Interviewer: The target is a cytotoxin from Planococcaceae: MFELEITNKFKKSYKKFHKNEQKAVSEALKLLATAPPFQPSLRTKRIEGTKSTFEATPNINIRISWEYSQTAEQTLILRNCGHHHDLLRNP

The starting binder is a nanobody, numbered sequentially along its chain: QWQLVESGGGLVQAGGSLRLSCTASGFTVSNKFMIWYRQTAGNEREWVAFIYGADIIYYADSVKGRFTISRDNAKNTVYLQMNSLKPEDTAVYYCAALDPESPDVSWGQGTPVTVSS

Computed backbone of the complex, before any changes:
Amino acid sequence: MFELEITNKFKKSYKKFHKNEQKAVSEALKLLATAPPFQPSLRTKRIEGTKSTFEATPNINIRISWEYSQTAEQTLILRNCGHHHDLLRNP
Amino acid sequence: QWQLVESGGGLVQAGGSLRLSCTASGFTVSNKFMIWYRQTAGNEREWVAFIYGADIIYYADSVKGRFTISRDNAKNTVYLQMNSLKPEDTAVYYCAALDPESPDVSWGQGTPVTVSS
């Protein structure tokens, strides 16, 4: 199982969500930590214009940006979360 | 037509080694998540190791330090070197490819590995 490093940017964006949206994000994080590249329900995709930043899709409206840590073993860095267009503007 | 073909499975004594190969045709392994899974009878498949790009390589805790994943782009092949094998490693081993630009997943047919005491 992967460890999740939560950035300040992710925390701030997460706090802006309604509680049902926060629940959707939290459920997606559990799946992401299990096997990040191989969770079909999250629709793992590399974010265009980045080398190694990926998105996960908790539901049709919400996105999570993340990357593999280059310094901590078996750790994902949670970069940001938001509604689809907001996340793509600031991944 | 896109295919993954696993090979190298067999019967080995505990403490022994095997090298599994996964050769792709119809697509290139170098820009995909390439994943080894294994499955024991009556259980779901579990991931074992994966490789993506130049330096993204991860192992399940149960095999870390004993198994090594590698890739040969010229041969379009991914390997799983399995050392210090235990009876608990007995499974059918599957290769899978996930394209990070698309939701599609490709699977191989599996290669059985039996580790006897």

Designer: All structures and outcomes here are computed predictions, untested by experiment.

Interviewer: Is tyrosine in place of the binder's Phe33 a neutral edit as far as binding goes?

Designer: No, it is predicted to be highly detrimental. In CDR1, Phe33 rests against the target's Pro37, Phe54 and Tyr68. With tyrosine, no reliable binding arrangement emerges. The added hydroxyl may be costly to bury among those largely nonpolar rings.

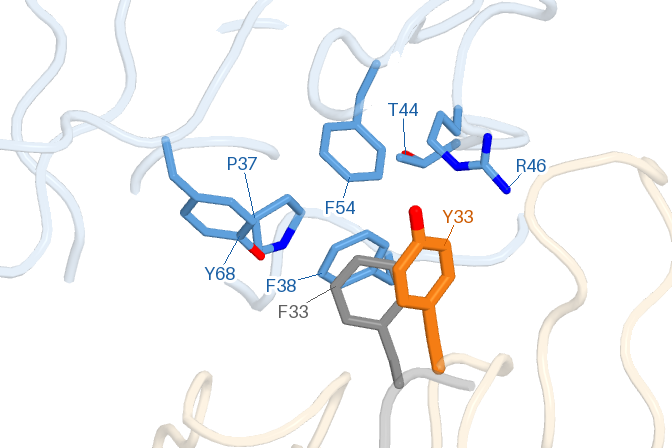
Tyrosine in place of Phe33, with the old side chain gray, the new one orange, and target residues including Pro37, Phe54 and Tyr68 blue. Only one of the repeated predictions is pictured each time, with dashes for its possible hydrogen bonds; only those that persist from model to model count as bonds in the text.

Interviewer: Say what threonine in place of the binder's Ile56 does to the interaction.

Designer: It loosens the modelled interaction. Both side chains reach the target's Tyr68 from CDR2, but threonine is smaller and more polar, so it probably covers that ring less well. The starting design remains the parent, the best so far and the base for each edit.

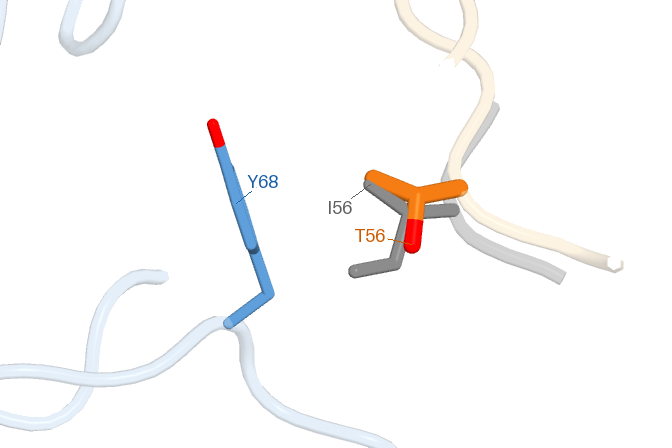
Threonine in place of Ile56, beside target Tyr68.

Interviewer: Would phenylalanine in place of the binder's Leu98 help or hurt?

Designer: It is predicted to help, and this design becomes the parent. In CDR3, leucine touches the target's Pro37 and Phe38, whereas phenylalanine meets its Thr44. The binder's Pro100 also gains contact with target Phe54, suggesting that the larger ring seats the loop better.

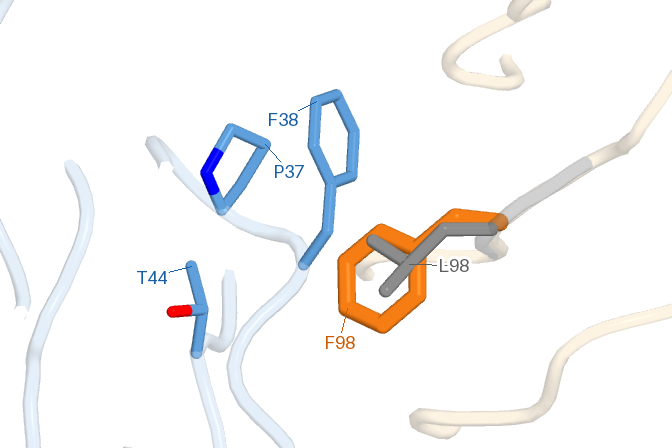
Phenylalanine in place of Leu98, with target Pro37, Phe38 and Thr44.

Interviewer: What is the expected affinity change for a binder with valine in place of Ile35 and isoleucine in place of Glu101?

Designer: A large decrease is expected, so neither edit stays. In the parent, CDR1's Ile35 touches target Phe38, and CDR3's Glu101 forms a salt bridge with target Arg46. This design cannot be placed with confidence. Valine has less reach and isoleucine cannot pair with a charge, so either edit could be responsible.

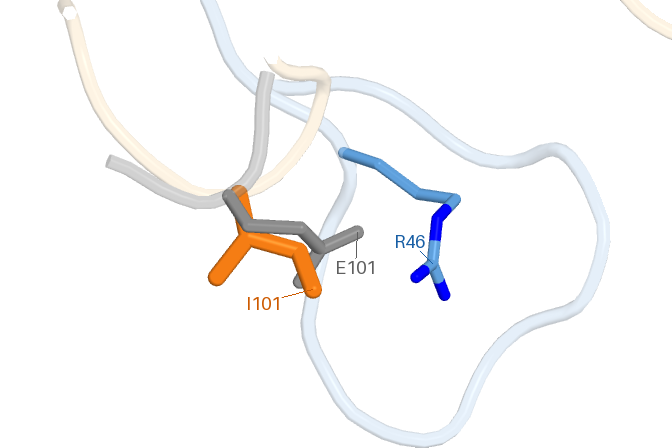
Isoleucine in place of Glu101, with target Arg46.

Interviewer: Does leucine in place of Ile56, together with phenylalanine in place of Tyr58, reduce the binder's hold?

Designer: No, the predicted hold is about the same, and the parent stays. In CDR2, position 56 still meets target Tyr68, while the ring at 58 still lies against the target's Phe2, Tyr68 and Gln74. Hydrophobic bulk is preserved, and the hydroxyl at 58 seems dispensable in this pairing.

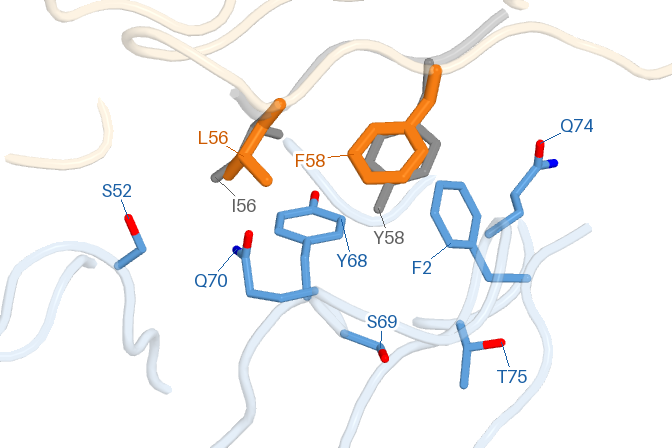
Leucine in place of Ile56 and phenylalanine in place of Tyr58, near target Phe2, Tyr68 and Gln74.

Interviewer: Is leucine in place of the binder's Phe50 neutral for binding?

Designer: No, it is computed to be very harmful and is dropped. This CDR2 ring sits among the target's Phe2, Pro36, Phe38 and Tyr68, and the leucine design has no dependable bound structure. Leucine is hydrophobic too, so the broad, flat shape of the ring may be what matters.

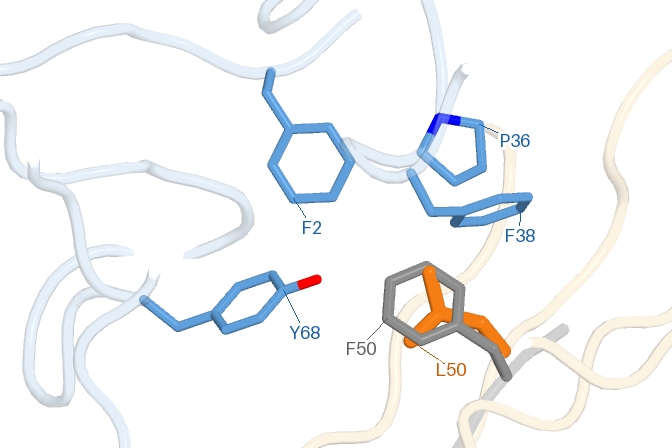
Leucine in place of Phe50, with target Phe2, Pro36, Phe38 and Tyr68.

Interviewer: Say what serine in place of the binder's Pro103 does to the interaction.

Designer: It tightens the predicted interaction and is carried forward. The CDR3 proline only grazes the target's Arg43, Thr44 and Lys45. Serine hydrogen-bonds to the backbone of that threonine and rests against the lysine. A small hydroxyl-bearing side chain plausibly suits this spot because it can satisfy a backbone group that proline's ring cannot.

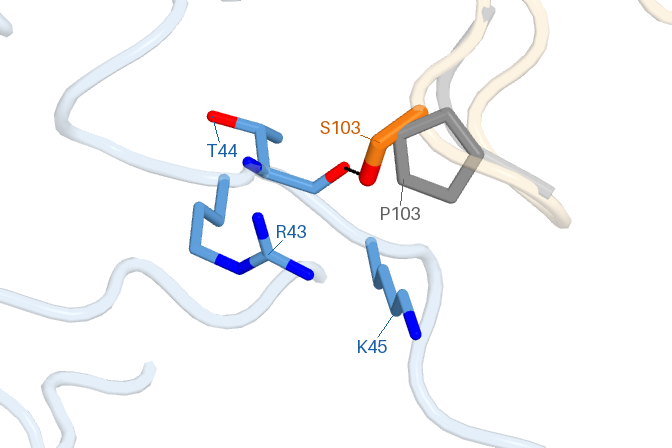
Serine in place of Pro103, alongside target Arg43, Thr44 and Lys45.

Interviewer: Would threonine in place of Gly53, plus isoleucine in place of Val105, help or hurt the binder?

Designer: They help in the prediction, and both enter the parent. Thr53 in CDR2 brushes target Ser52, where glycine has no steady partner. In CDR3, Ile105 gives up valine's contact with target Phe38, and the binder's Trp47 and Phe50 lose touch with target Pro36. These contacts don't explain the gain, and neither edit can be credited alone.

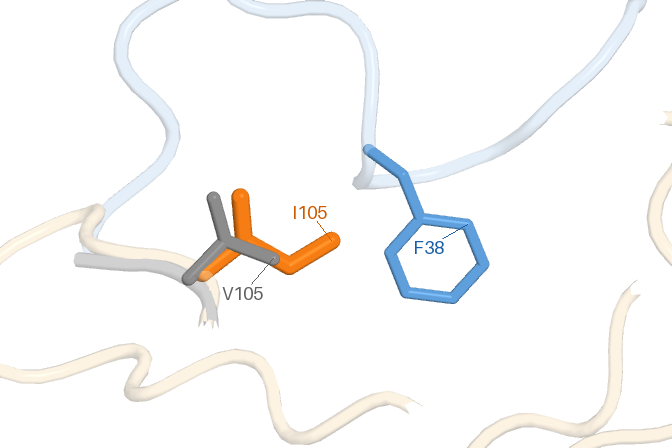
Isoleucine in place of Val105, with target Phe38.

Interviewer: What affinity change is expected from threonine in place of the binder's Ser102?

Designer: None to speak of is predicted, so serine stays. Either residue at this CDR3 position only skims target Lys45, which probably leaves the extra methyl group little to do.

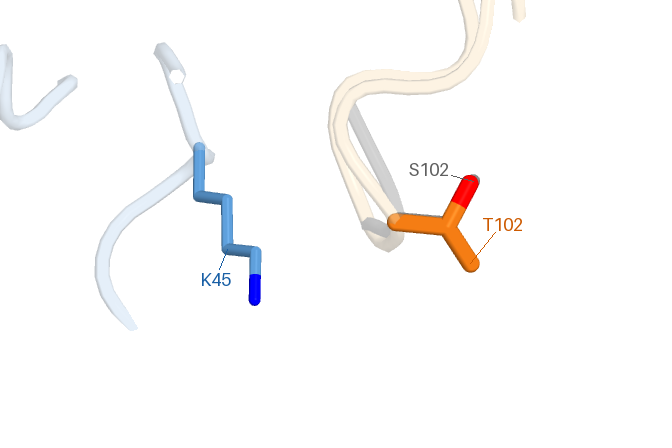
Threonine in place of Ser102, near target Lys45.

Interviewer: Does glutamate in place of Ala54 weaken the binder's hold?

Designer: No, the modelled hold is essentially unaffected, and the parent keeps alanine. Neither side chain makes lasting contact with the target from this CDR2 position, so the new negative charge apparently finds no partner.

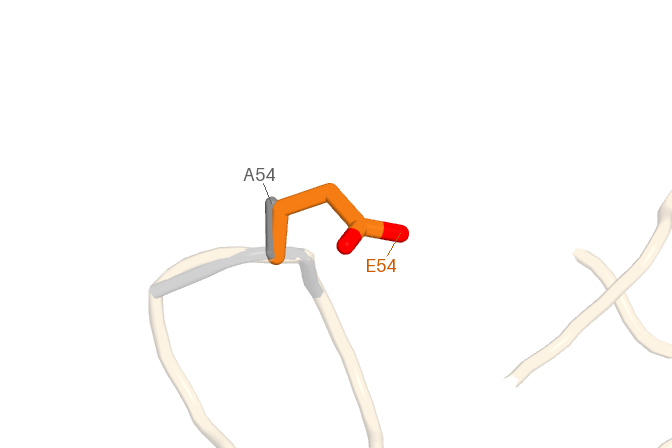
Glutamate in place of Ala54, with no target residue close enough to draw.

Interviewer: Is tyrosine in place of the binder's Phe98 a neutral edit?

Designer: Yes, it is predicted to be neutral, and phenylalanine stays. In the current parent, Phe98 touches the target's Pro37, Phe38 and Thr44. Tyrosine keeps the proline contact and hydrogen-bonds to the threonine's backbone, but loses target Phe38. The polar gain may offset the lost packing.

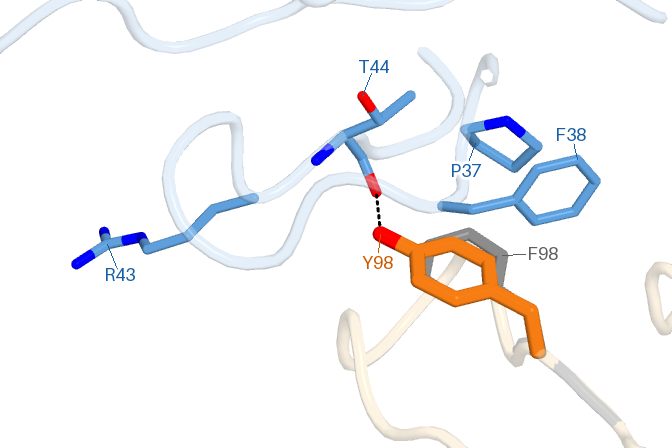
Tyrosine in place of Phe98, with target Pro37, Phe38, Arg43 and Thr44.

Interviewer: Say what tryptophan in place of the binder's Tyr52 does to the interaction.

Designer: Nothing notable; the computed interaction holds, and the parent is unchanged. Tyr52 in CDR2 leans on target Phe54. Tryptophan does too, while also reaching the target's Arg46 and hydrogen-bonding to its Ser52. Those additions bring no clear benefit, suggesting that the shared aromatic contact is the useful part.

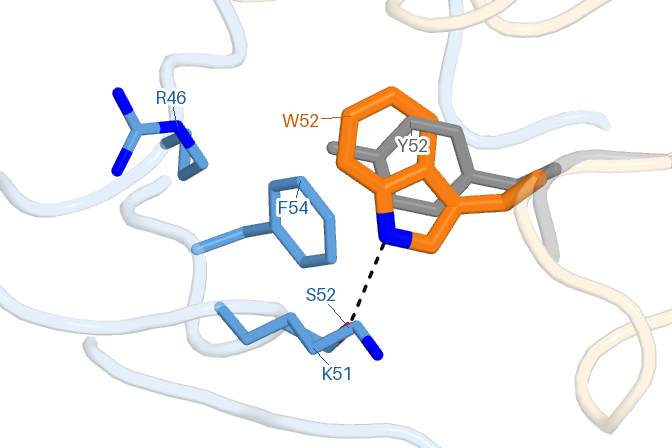
Tryptophan in place of Tyr52, with target Arg46, Ser52 and Phe54.

Interviewer: Would asparagine in place of the binder's Tyr52 help or hurt?

Designer: It is predicted to hurt badly and is not kept. Asparagine loses target Phe54 and only brushes target Tyr68. Elsewhere, binder Ile56 leaves target Tyr68, binder Ser103 leaves target Arg43, and the framework's Lys64 loses its hydrogen bond to target Gln74. The ring at 52 may therefore steady the wider interface in a way a short amide cannot.

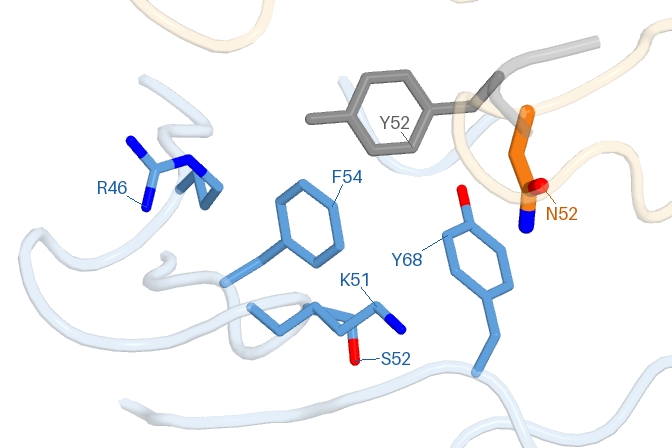
Asparagine in place of Tyr52, with target Ser52, Phe54 and Tyr68.

Interviewer: What is the expected affinity change with tryptophan in place of the binder's Ile35?

Designer: A steep predicted decrease, so isoleucine stays. Tryptophan still touches target Phe38, but the binder's Ser103 no longer rests against target Arg43 and Lys45. The bulky indole may be too large for this space and displace CDR3.

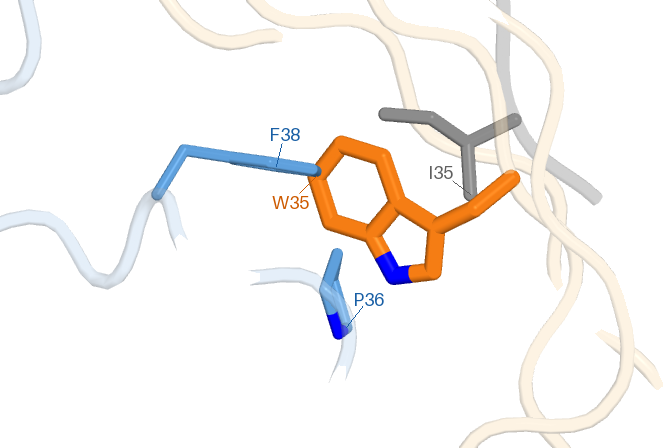
Tryptophan in place of Ile35, near target Pro36 and Phe38.

Interviewer: Does threonine in place of Tyr58, with methionine in place of Phe98, reduce the binder's hold?

Designer: Yes, the predicted hold is greatly reduced, and both edits are dropped. Thr58 keeps target Phe2 and Gln74 but loses target Tyr68. Met98 keeps target Pro37 but loses target Phe38 and Thr44, and binder Pro100 leaves target Phe54. Binder Phe50 gains target Pro36, and the backbone of binder Tyr59 hydrogen-bonds to target Gln74, without making up the difference. Losing either ring, or both, could explain the result.

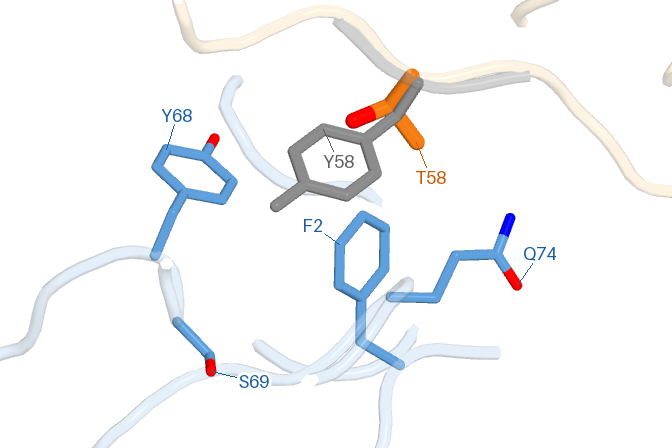
Threonine in place of Tyr58, with target Phe2, Tyr68 and Gln74.

Interviewer: Is leucine in place of the binder's Phe33 neutral for binding?

Designer: No, it is detrimental in the model, so the parent stands. Phe33 now spans the target's Pro37, Phe38, Phe54 and Tyr68, while leucine reaches only the proline. Binder Tyr37 picks up target Phe38, and binder Tyr58 hydrogen-bonds to the backbone of target Ser69, but these apparently cannot replace one ring touching several aromatic neighbours.

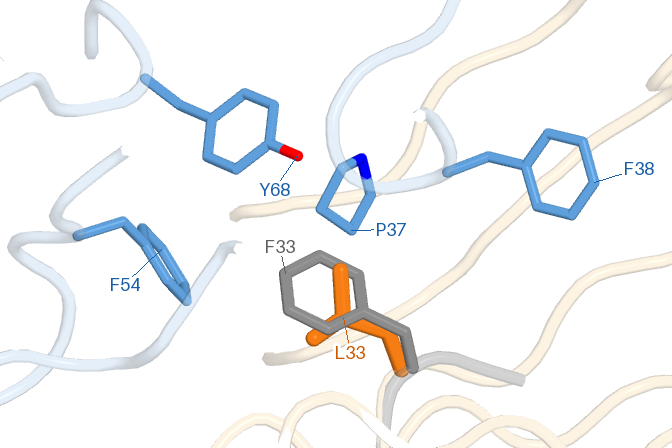
Leucine in place of Phe33, with target Pro37, Phe38, Phe54 and Tyr68.

Interviewer: Say what serine in place of the binder's Tyr52 does to the interaction.

Designer: It loosens the predicted interaction severely, and tyrosine stays. The binder's placement becomes too uncertain to describe new contacts. Serine is probably too small and polar to cover target Phe54, which fits the results for asparagine and tryptophan.

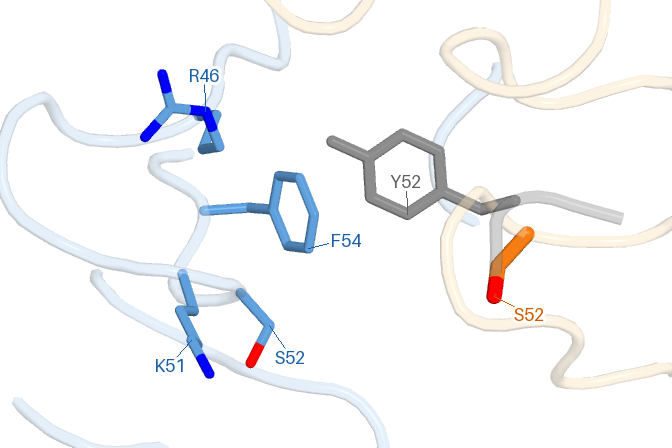
Serine in place of Tyr52, with target Arg46, Lys51, Ser52 and Phe54.

Interviewer: Would valine in place of Phe50, together with methionine in place of Tyr52, help or hurt the binder?

Designer: They are predicted to hurt greatly, and neither is kept. In the parent, Phe50 meets the target's Phe2, Phe38 and Tyr68, and Tyr52 meets its Phe54. Without those two binder rings, no convincing complex emerges. Hydrophobicity alone seems insufficient, though this design cannot show whether methionine would be tolerated by itself.

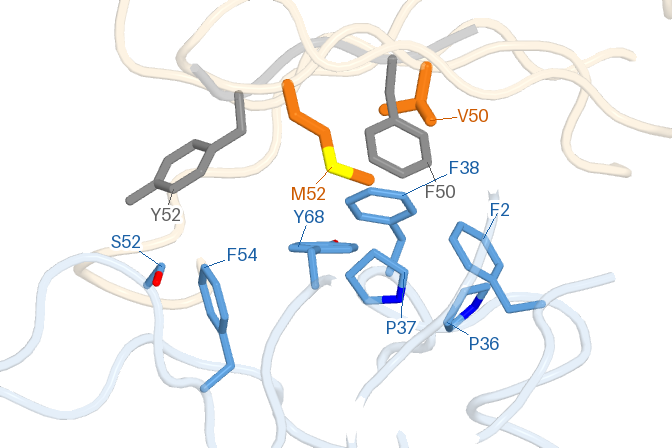
Valine in place of Phe50 and methionine in place of Tyr52, with target Phe2, Phe38, Phe54 and Tyr68.

Interviewer: What affinity change is expected from tyrosine in place of Phe33 in the current parent?

Designer: A predicted decrease, though milder than in the starting design, so phenylalanine stays. Tyrosine keeps the target's Phe38, Phe54 and Tyr68, even hydrogen-bonding to the last, but both it and binder Phe98 lose target Pro37. The framework's Trp47 trades target Phe2 for target Pro36. Accommodating the hydroxyl seems to cost more than its bond returns.

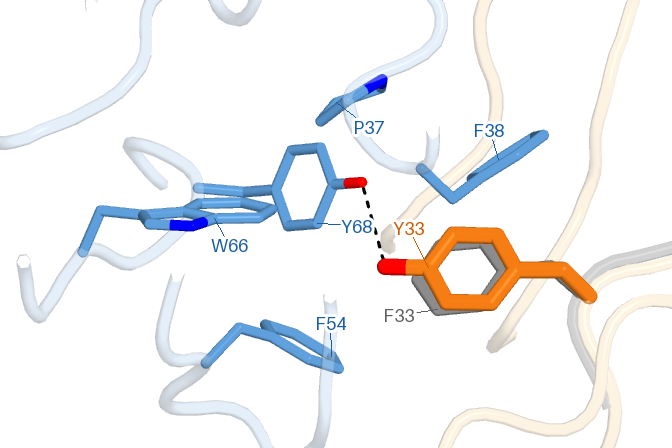
Tyrosine in place of Phe33, with target Pro37, Phe38, Phe54 and Tyr68.

Interviewer: Which design ranks best overall?

Designer: The one with threonine in place of Gly53, phenylalanine in place of Leu98, serine in place of Pro103 and isoleucine in place of Val105. It is predicted to bind far better than the start, and its interface is modelled with confidence.

Its sequence is: QWQLVESGGGLVQAGGSLRLSCTASGFTVSNKFMIWYRQTAGNEREWVAFIYTADIIYYADSVKGRFTISRDNAKNTVYLQMNSLKPEDTAVYYCAAFDPESSDISWGQGTPVTVSS

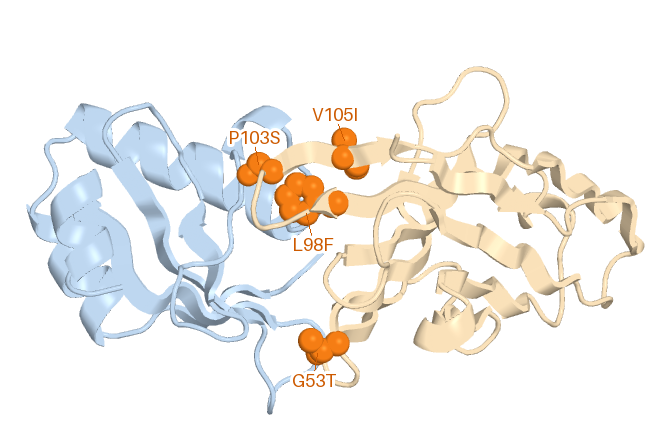
The whole final complex, with the target pale blue, the binder pale orange and the side chains that differ from the start as orange spheres.

Interviewer: What does this target want from a binder?

Designer: The predictions favor aromatic rings against the target's Phe2, Pro37, Phe38, Phe54 and Tyr68. On the binder, that means phenylalanine at 33 and 50, tyrosine or tryptophan at 52, and phenylalanine or tyrosine at 98 and probably 58, supported by medium-sized hydrophobic side chains such as isoleucine at 35 and 56.

Along the target's stretch from Arg43 to Arg46, they favor polar pairing from CDR3. Binder Ser103 bonds to the backbone of target Thr44, while target Arg46 makes a backbone-to-backbone hydrogen bond with binder Pro100 and a salt bridge with binder Glu101, though no design isolates those last two.

They disfavor leucine at binder positions 33 or 50, tyrosine at 33, small polar residues at 52 or 56, and tryptophan's bulk at 35. An added hydrogen bond looks most useful where it sacrifices no existing packing.